User: What is the target, and where does the antibody meet it?

Reply: It is an acyl carrier protein from a Gemmatimonadales bacterium. The site spans helices and loops, mixing charged side chains with nonpolar patches. All structures and binding effects here are computed predictions, not measurements.

User: These are the sequences, numbered sequentially along each chain.

Target: MGDESRISSRVRQLLAQVLDVPPDSIGPGFSADSTGGWTSLNHLMLVSQLESEFEVVFSNQEIGELTSFTAIIEALGRRLDAGT

Starting antibody Fv: VH: EVQLQESGPSLVKPSQTLSLTCSVTGDSITSDDWSWIRKFPGNKLEYMGYIDFIGETYYHPSLKSRISITRDTSKNQHYLQLSSVTTEDTATYYCANNGGEYWGEGTLVTVSA VL: DIVLTQSPATLSVTPGDSVSLSCRASQSVKKWLHWYQQKSHESPRLLIKYATTLLSGIPSRFSGSGSGTDFTLSINSVETEDFGMYFCQQVASLPKTFGGGTKLEIK

The predicted pose of the binder on its target:
């Protein structure tokens, strides 16, 4: 009996861990442009951890678009709703 | 300027459901995360939970079986429901944005037979 | 839950004194700790975010320090408007938790 969709909380935890930022700071405007620690290396690490956590495989195009909290939630929501 | 105001009954009988409304003006509730906090007699503050900008919720584990936080984005309001109240739920209830920058005025809710 | 222990429970001072209020966490919260002031019949007012960041509009006589488990709110030269309750809040782990408060009162 877990939460039906805990996408935002699980993504927030991964972002906080990978980027070493307070979880409390990760809100609607959080993005690579608003955060200095979102480097190319941390981006690849983040994508790898998102794929592992949610058991998905992102396309090369998607990887380039996962640059904000909102974008990540939307991409995961589409995949999890579609059952993939 | 963002402003928050709590509304609802100030007196609730034991075993009933406490229901409060937080009205937000000056910004859209989809632009932030919103939380409920209560202050007991004796100055103890308790973080009850939040509803985030996409509508996902978190609840304090001790309240999880009795609490519901919901929202209506068209009215720019979010709501607290706490079921099966006892006198131990007597407190001043606040809504706030989750970062703590903006708080409502607070509303005292007394649970008494 | 992360327990925050504030000390002293009450601090009696004369305006002009400088004071330090302590907040100790039961486990590390890094710098993810806030300080609030609450005067009688008012809502909490956020003074300091993330241990050391003073919010806009808060007098510079307030400052915060510490990390990990030991945190301090300092008030340099207390003014009469500063009397009231002070709470720390950790925002590192859910549920967020508050300390029990320190009452700053006139001697």
């Amino acid at each position: 009996m877990g939460d039906e969709s805990r996408i935002s909380s699980r993504v927030r935890q991964l972002l906080a861990q990978v980027l070493d930022v307070p979880p409390d700071s990760i809100g609607p405007g959080f993005s690579a442009d608003s955060t200095g620690g979102w480097t190319s290396l941390n981006h690849l690490m983040l994508v790898s951890q998102l794929e592992s956590e949610f058991e998905v495989v992102f396309s090369n195009q998607e990887i380039g678009e996962l640059t904000s909290f909102t974008a990540i939630i939307e991409a995961l929501g589409r995949r999890l709703d579609a059952g993939t | 300027e963002v402003q928050l105001q709590e509304s609802g009954p100030s007196l609730v009988k034991p075993s009933q459901t406490l229901s409060l409304t937080c009205s937000v003006t000056g910004d859209s509730i989809t632009s932030d995360d919103w939380s409920w906090i209560r202050k007991f007699p004796g100055n103890k503050l308790e973080y009850m939970g939040y509803i985030d900008f996409i509508g996902e919720t978190y609840y304090h584990p001790s309240l999880k079986s009795r609490i519901s936080i919901t929202r209506d984005t068209s009215k720019n309001q979010h709501y607290l429901q706490l079921s099966s109240v006892t006198t131990e739920d007597t407190a001043t209830y606040y809504c706030a944005n989750n970062g703590g920058e903006y708080w409502g005025e607070g509303t005292l809710v007394t649970v008494s037979a | 839950d992360i327990v925050l222990t504030q000390s002293p429970a009450t601090l009696s001072v004369t305006p002009g004194d400088s004071v330090s209020l302590s907040c100790r966490a039961s486990q590390s919260v890094k710098k993810w700790l806030h300080w609030y002031q609450q005067k009688s019949h008012e809502s909490p007012r956020l003074l300091i975010k993330y241990a050391t960041t003073l919010l806009s509009g808060i007098p510079s006589r307030f400052s915060g320090s510490g990390s990990g488990t030991d945190f301090t709110l300092s008030i340099n030269s207390v003014e009469t408007e500063d009397f009231g309750m002070y709470f720390c809040q950790q925002v590192a782990s859910l549920p967020k938790t508050f300390g029990g408060g320190t009452k700053l009162e006139i001697k």

What does heavy-chain Y59V do?

Reply: Y59 has no persistent contact with the target, and predicted binding is essentially unchanged. Valine makes none either. Elsewhere, heavy-chain Y50 gains a hydrogen bond to target R12 and heavy-chain E56 meets target I7, without evident benefit. The starting design remains the parent sequence.

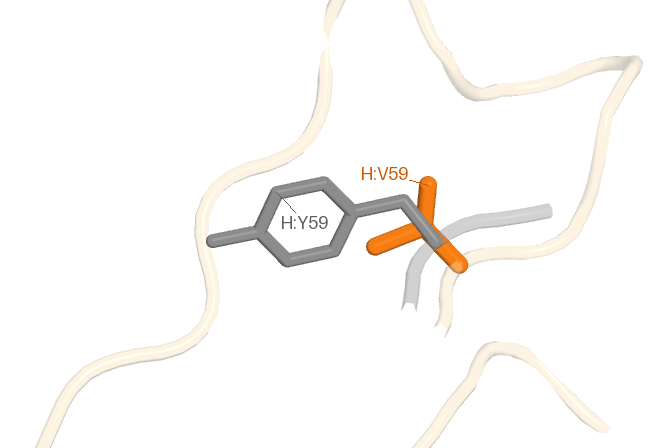
Heavy-chain Y59V, with no target residue near enough to draw; close-ups show old side chains in gray, new ones in orange and target residues in blue. Each close-up shows one of several predicted models, with close polar atoms joined by dashes; the text follows the consensus of the predictions, so the two can differ.

User: What about light-chain W32F with A92Y?

Reply: W32 rests against target V21 and P22, while A92 grazes P23. Predicted binding is much weaker, and no reliable bound arrangement emerges. The smaller ring may cover the valine and proline poorly, or tyrosine may crowd the site; this design cannot separate the two.

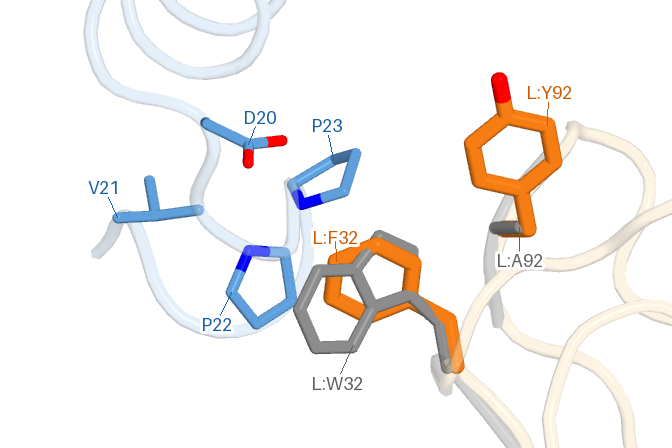
Light-chain W32F and A92Y overlaid on the parent's pose, beside target D20, V21, P22 and P23.

User: And heavy-chain F53M?

Reply: F53 lies against target G27, P28 and F69. With methionine, predicted binding is weaker. It keeps P28 and F69, loses G27 and reaches T70 and I73, but a flexible chain probably fits this patch less well than a flat ring.

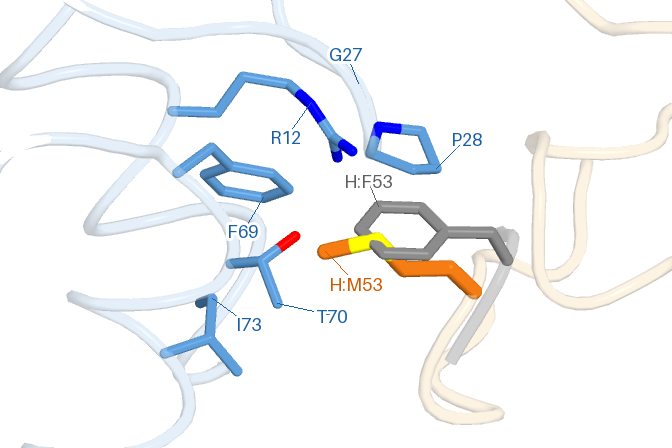
Heavy-chain F53M near target G27, P28, F69, T70 and I73.

User: How does heavy-chain S31N fare?

Reply: S31 only brushes target P28. The substitution leaves predicted binding about the same. Asparagine brushes P28 too, suggesting that this marginal contact contributes little, and the parent sequence stays.

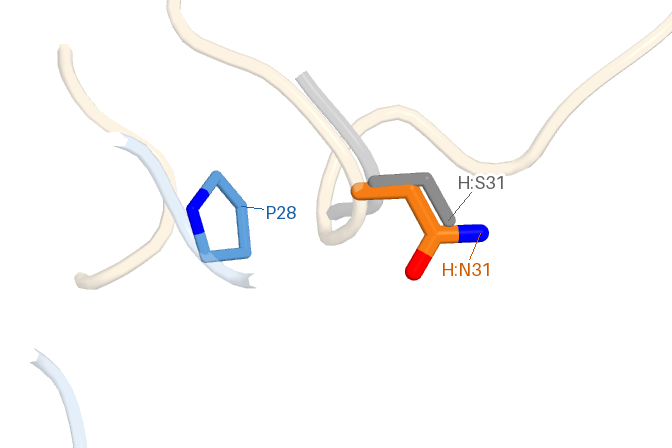
Heavy-chain S31N beside target P28.

User: Suppose heavy-chain T30W and S31V come together?

Reply: Both original residues just skim target P28. The pair gives weaker predicted binding. V31 sits more firmly against P28, while W30 has no lasting contact. Heavy-chain E56 also meets target I7, and light-chain H34 hydrogen-bonds to target D24. These gains do not explain the decline, and neither substitution can be singled out.

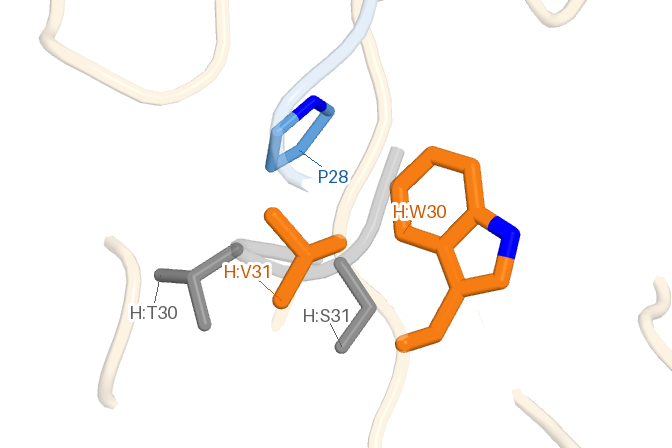
Heavy-chain T30W and S31V beside target P28.

User: What happens with heavy-chain I54V and N98E?

Reply: I54 nestles against target S8 and I73, and N98 grazes D24. Predicted binding is stronger, so this design becomes the parent sequence. V54 touches its partners only lightly, E98 still grazes D24, and the backbone of heavy-chain T57 gains a hydrogen bond to target R6. Trimming the side chain might let this loop settle, but the substitutions' separate effects are unknown.

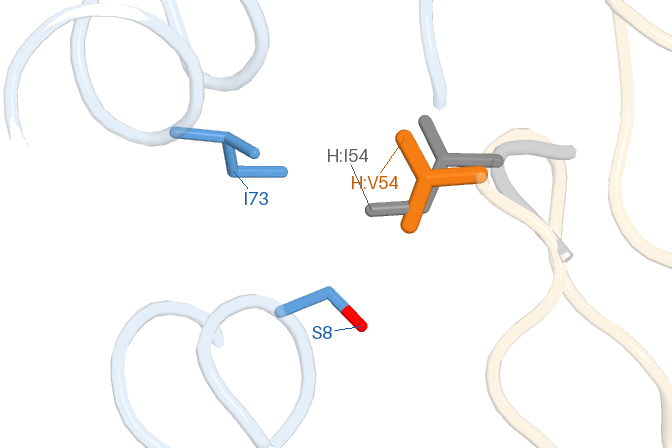
Heavy-chain I54V near target S8 and I73.

User: What about heavy-chain S31L with F53L?

Reply: S31 skims target P28, and F53 now contacts P28, F69 and I73. Predicted binding becomes far weaker, with no trustworthy placement on the target. Losing the aromatic ring is a plausible cause, though leucine at 31 could contribute.

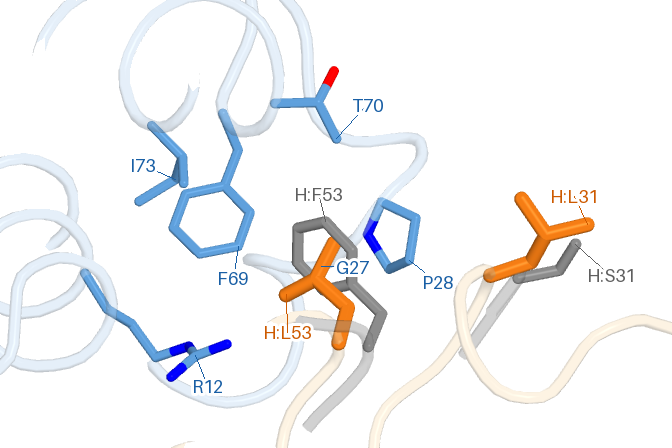
Heavy-chain S31L and F53L near target G27, P28, F69, T70 and I73.

User: And heavy-chain F53L alone?

Reply: It replaces the same ring against target P28, F69 and I73. Again, predicted binding is much weaker, so S31L is not needed for a large loss. Leucine keeps P28 and F69 but misses I73. Since methionine also falls short despite reaching I73, the patch appears to need aromatic shape as well as hydrophobicity.

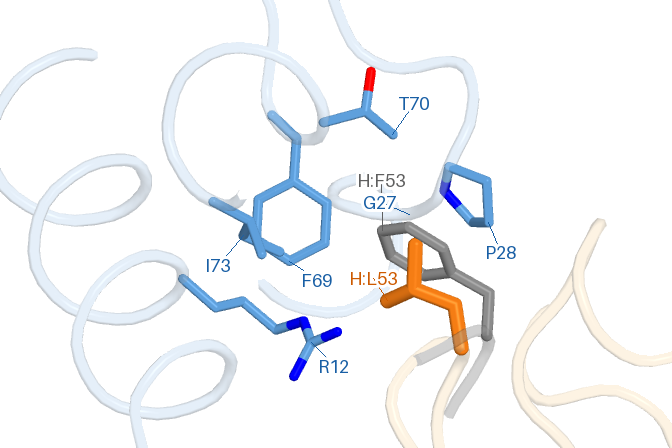
Heavy-chain F53L near target G27, P28, F69, T70 and I73.

User: What does heavy-chain D52N do?

Reply: D52 hydrogen-bonds to target S8 and forms a salt bridge with R12. With asparagine, predicted binding is far weaker and no dependable complex emerges. Asparagine is similar in size and can still hydrogen-bond, so the missing negative charge beside R12 is the likely reason.

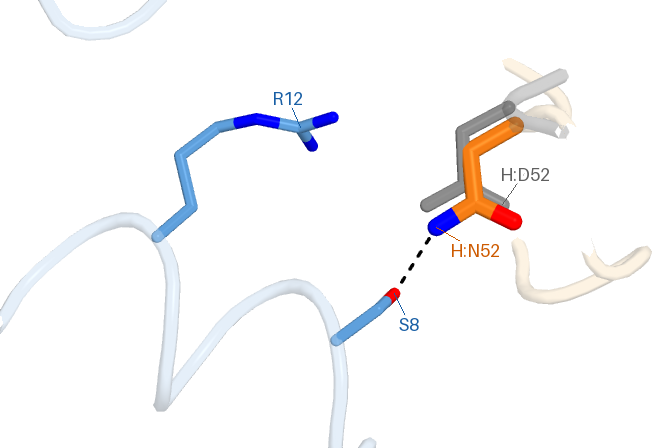
Heavy-chain D52N beside target S8 and R12.

User: How about heavy-chain D32M with light-chain W32K, Y50I and A92I?

Reply: Heavy-chain D32 grazes target P28. Light-chain W32 covers target V21 and P22, Y50 contacts P22 and hydrogen-bonds to D24, and A92 brushes P23. Together the substitutions make predicted binding much weaker, leaving the bound arrangement uncertain. Removing both aromatic rings around P22 may be responsible, but no single substitution is isolated.

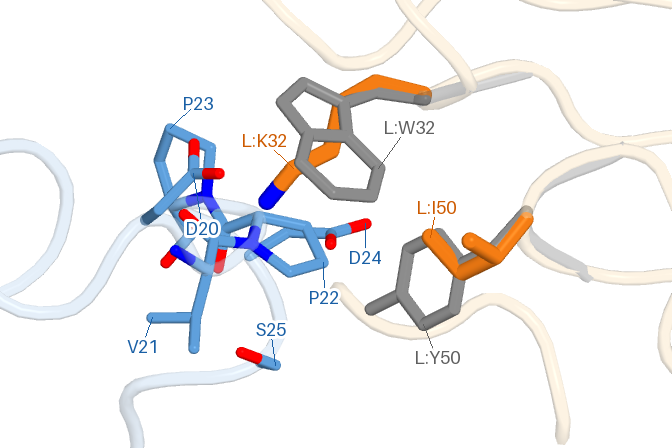
Light-chain W32K and Y50I overlaid on the parent's pose, near target V21, P22, P23 and D24.

User: And heavy-chain T30S with light-chain K96E?

Reply: T30 lightly touches target P28, while K96 lies against D24 and forms a salt bridge with it. This design has weaker predicted binding. S30 keeps the faint contact, but E96 only grazes D24 and the bridge is gone. Placing like charges together probably explains the loss, though T30S may share in it.

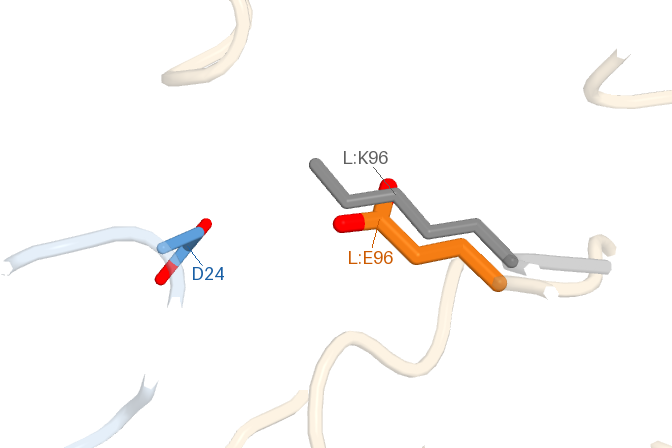
Light-chain K96E beside target D24.

User: What comes of heavy-chain D33Y?

Reply: D33 forms a salt bridge with target R12. Predicted binding is far weaker with tyrosine, and the antibody cannot be placed reliably. Tyrosine removes the charge and adds bulk. Taken with D52N, this suggests that R12 needs both aspartates.

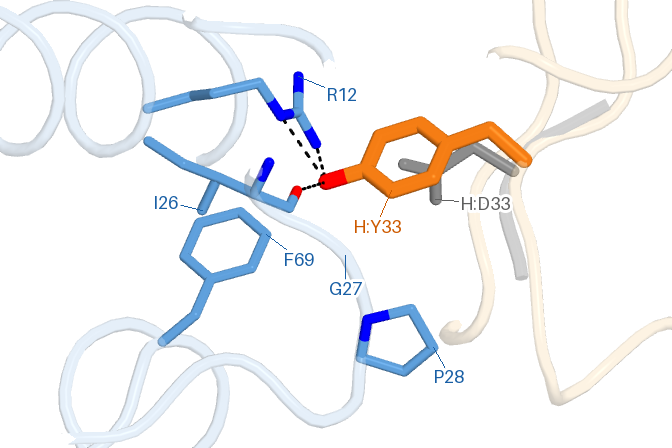
Heavy-chain D33Y near target R12, I26, G27, P28 and F69.

User: What about heavy-chain G99K?

Reply: G99 makes no consistent contact with the target. Lysine brings stronger predicted binding and joins the parent sequence. It lies against target S25, apparently filling space that glycine leaves empty. Its charge may also suit nearby target D24, although no salt bridge is predicted.

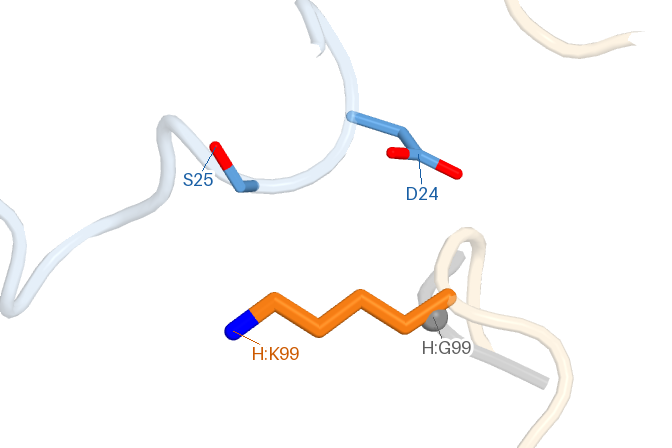
Heavy-chain G99K near target D24 and S25.

User: What do light-chain K31S, Y50T, T52S and L55E do together?

Reply: Only Y50 steadily engages the target, contacting P22 and D24 and hydrogen-bonding to D24. Predicted binding is stronger, and all four pass into the parent sequence. T50 keeps only P22, and the other three stay clear of the target, while light-chain W32 extends its contact to target D20 and P23. Smaller neighbors may let the tryptophan settle, though the credit belongs to the group.

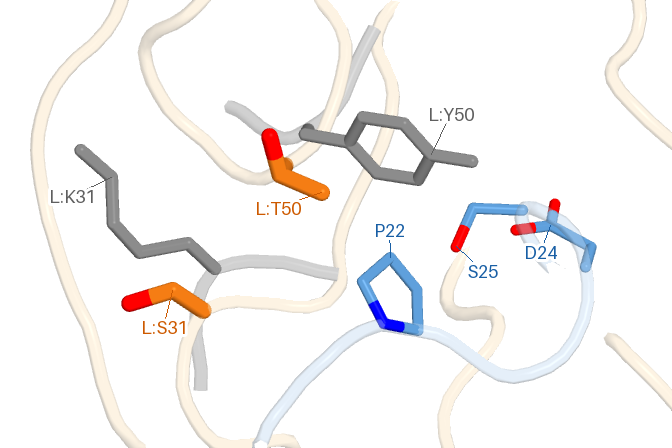
Light-chain Y50T and K31S near target P22, D24 and S25.

User: And heavy-chain S31G with light-chain A92Y?

Reply: S31 skims target P28, while A92 now has no stable contact. Predicted binding hardly changes, so the parent sequence stays. G31 still skims P28, and Y92 brushes P23. Tolerance of this tyrosine points toward W32F as the cause of the earlier loss, although the surrounding sequence differs.

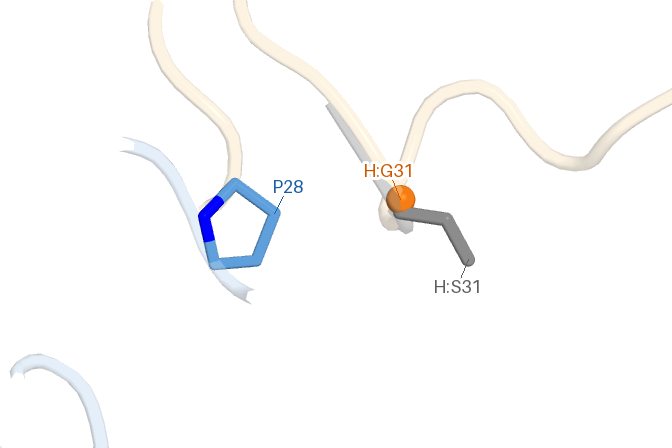
Heavy-chain S31G beside target P28.

User: Which design is best overall?

Reply: The one carrying heavy-chain I54V, N98E and G99K with light-chain K31S, Y50T, T52S and L55E. Its predicted binding is much stronger than the starting design's, and its interface is modelled with confidence.

Final sequence: VH: EVQLQESGPSLVKPSQTLSLTCSVTGDSITSDDWSWIRKFPGNKLEYMGYIDFVGETYYHPSLKSRISITRDTSKNQHYLQLSSVTTEDTATYYCANEKGEYWGEGTLVTVSA VL: DIVLTQSPATLSVTPGDSVSLSCRASQSVKSWLHWYQQKSHESPRLLIKTASTLESGIPSRFSGSGSGTDFTLSINSVETEDFGMYFCQQVASLPKTFGGGTKLEIK

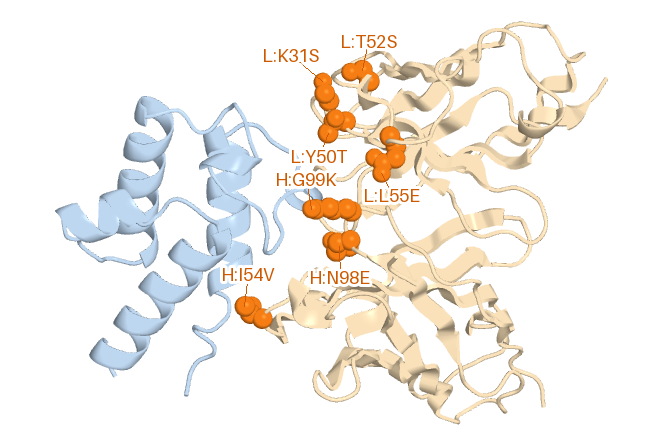
The whole final complex, with the target pale blue, the binder pale orange and side chains that differ from the start as orange spheres.

User: So what does this target want from a binder?

Reply: On the heavy chain, the predictions favor aspartates at 33 and 52 against target R12, phenylalanine at 53 against target P28, F69 and I73, and lysine at 99 against target S25. Heavy-chain Y50 and E56 add hydrogen bonds to target R12 and to S8 and S9, respectively, though neither is varied.

On the light chain, they favor tryptophan at 32 across target A16 and D20 through P23, with room for a small residue at 50, and lysine at 96 facing target D24. That evidence comes from combined substitutions. The modelled interface also pairs light-chain K30 with target D20, and light-chain H34 and V91 with target D24.

The predictions argue against removing either acid beside R12, replacing heavy-chain F53 with a nonaromatic side chain and, less certainly, losing light-chain W32 or turning light-chain K96 acidic. Extra hydrophobic bulk at the rim near target P28 shows no predicted benefit.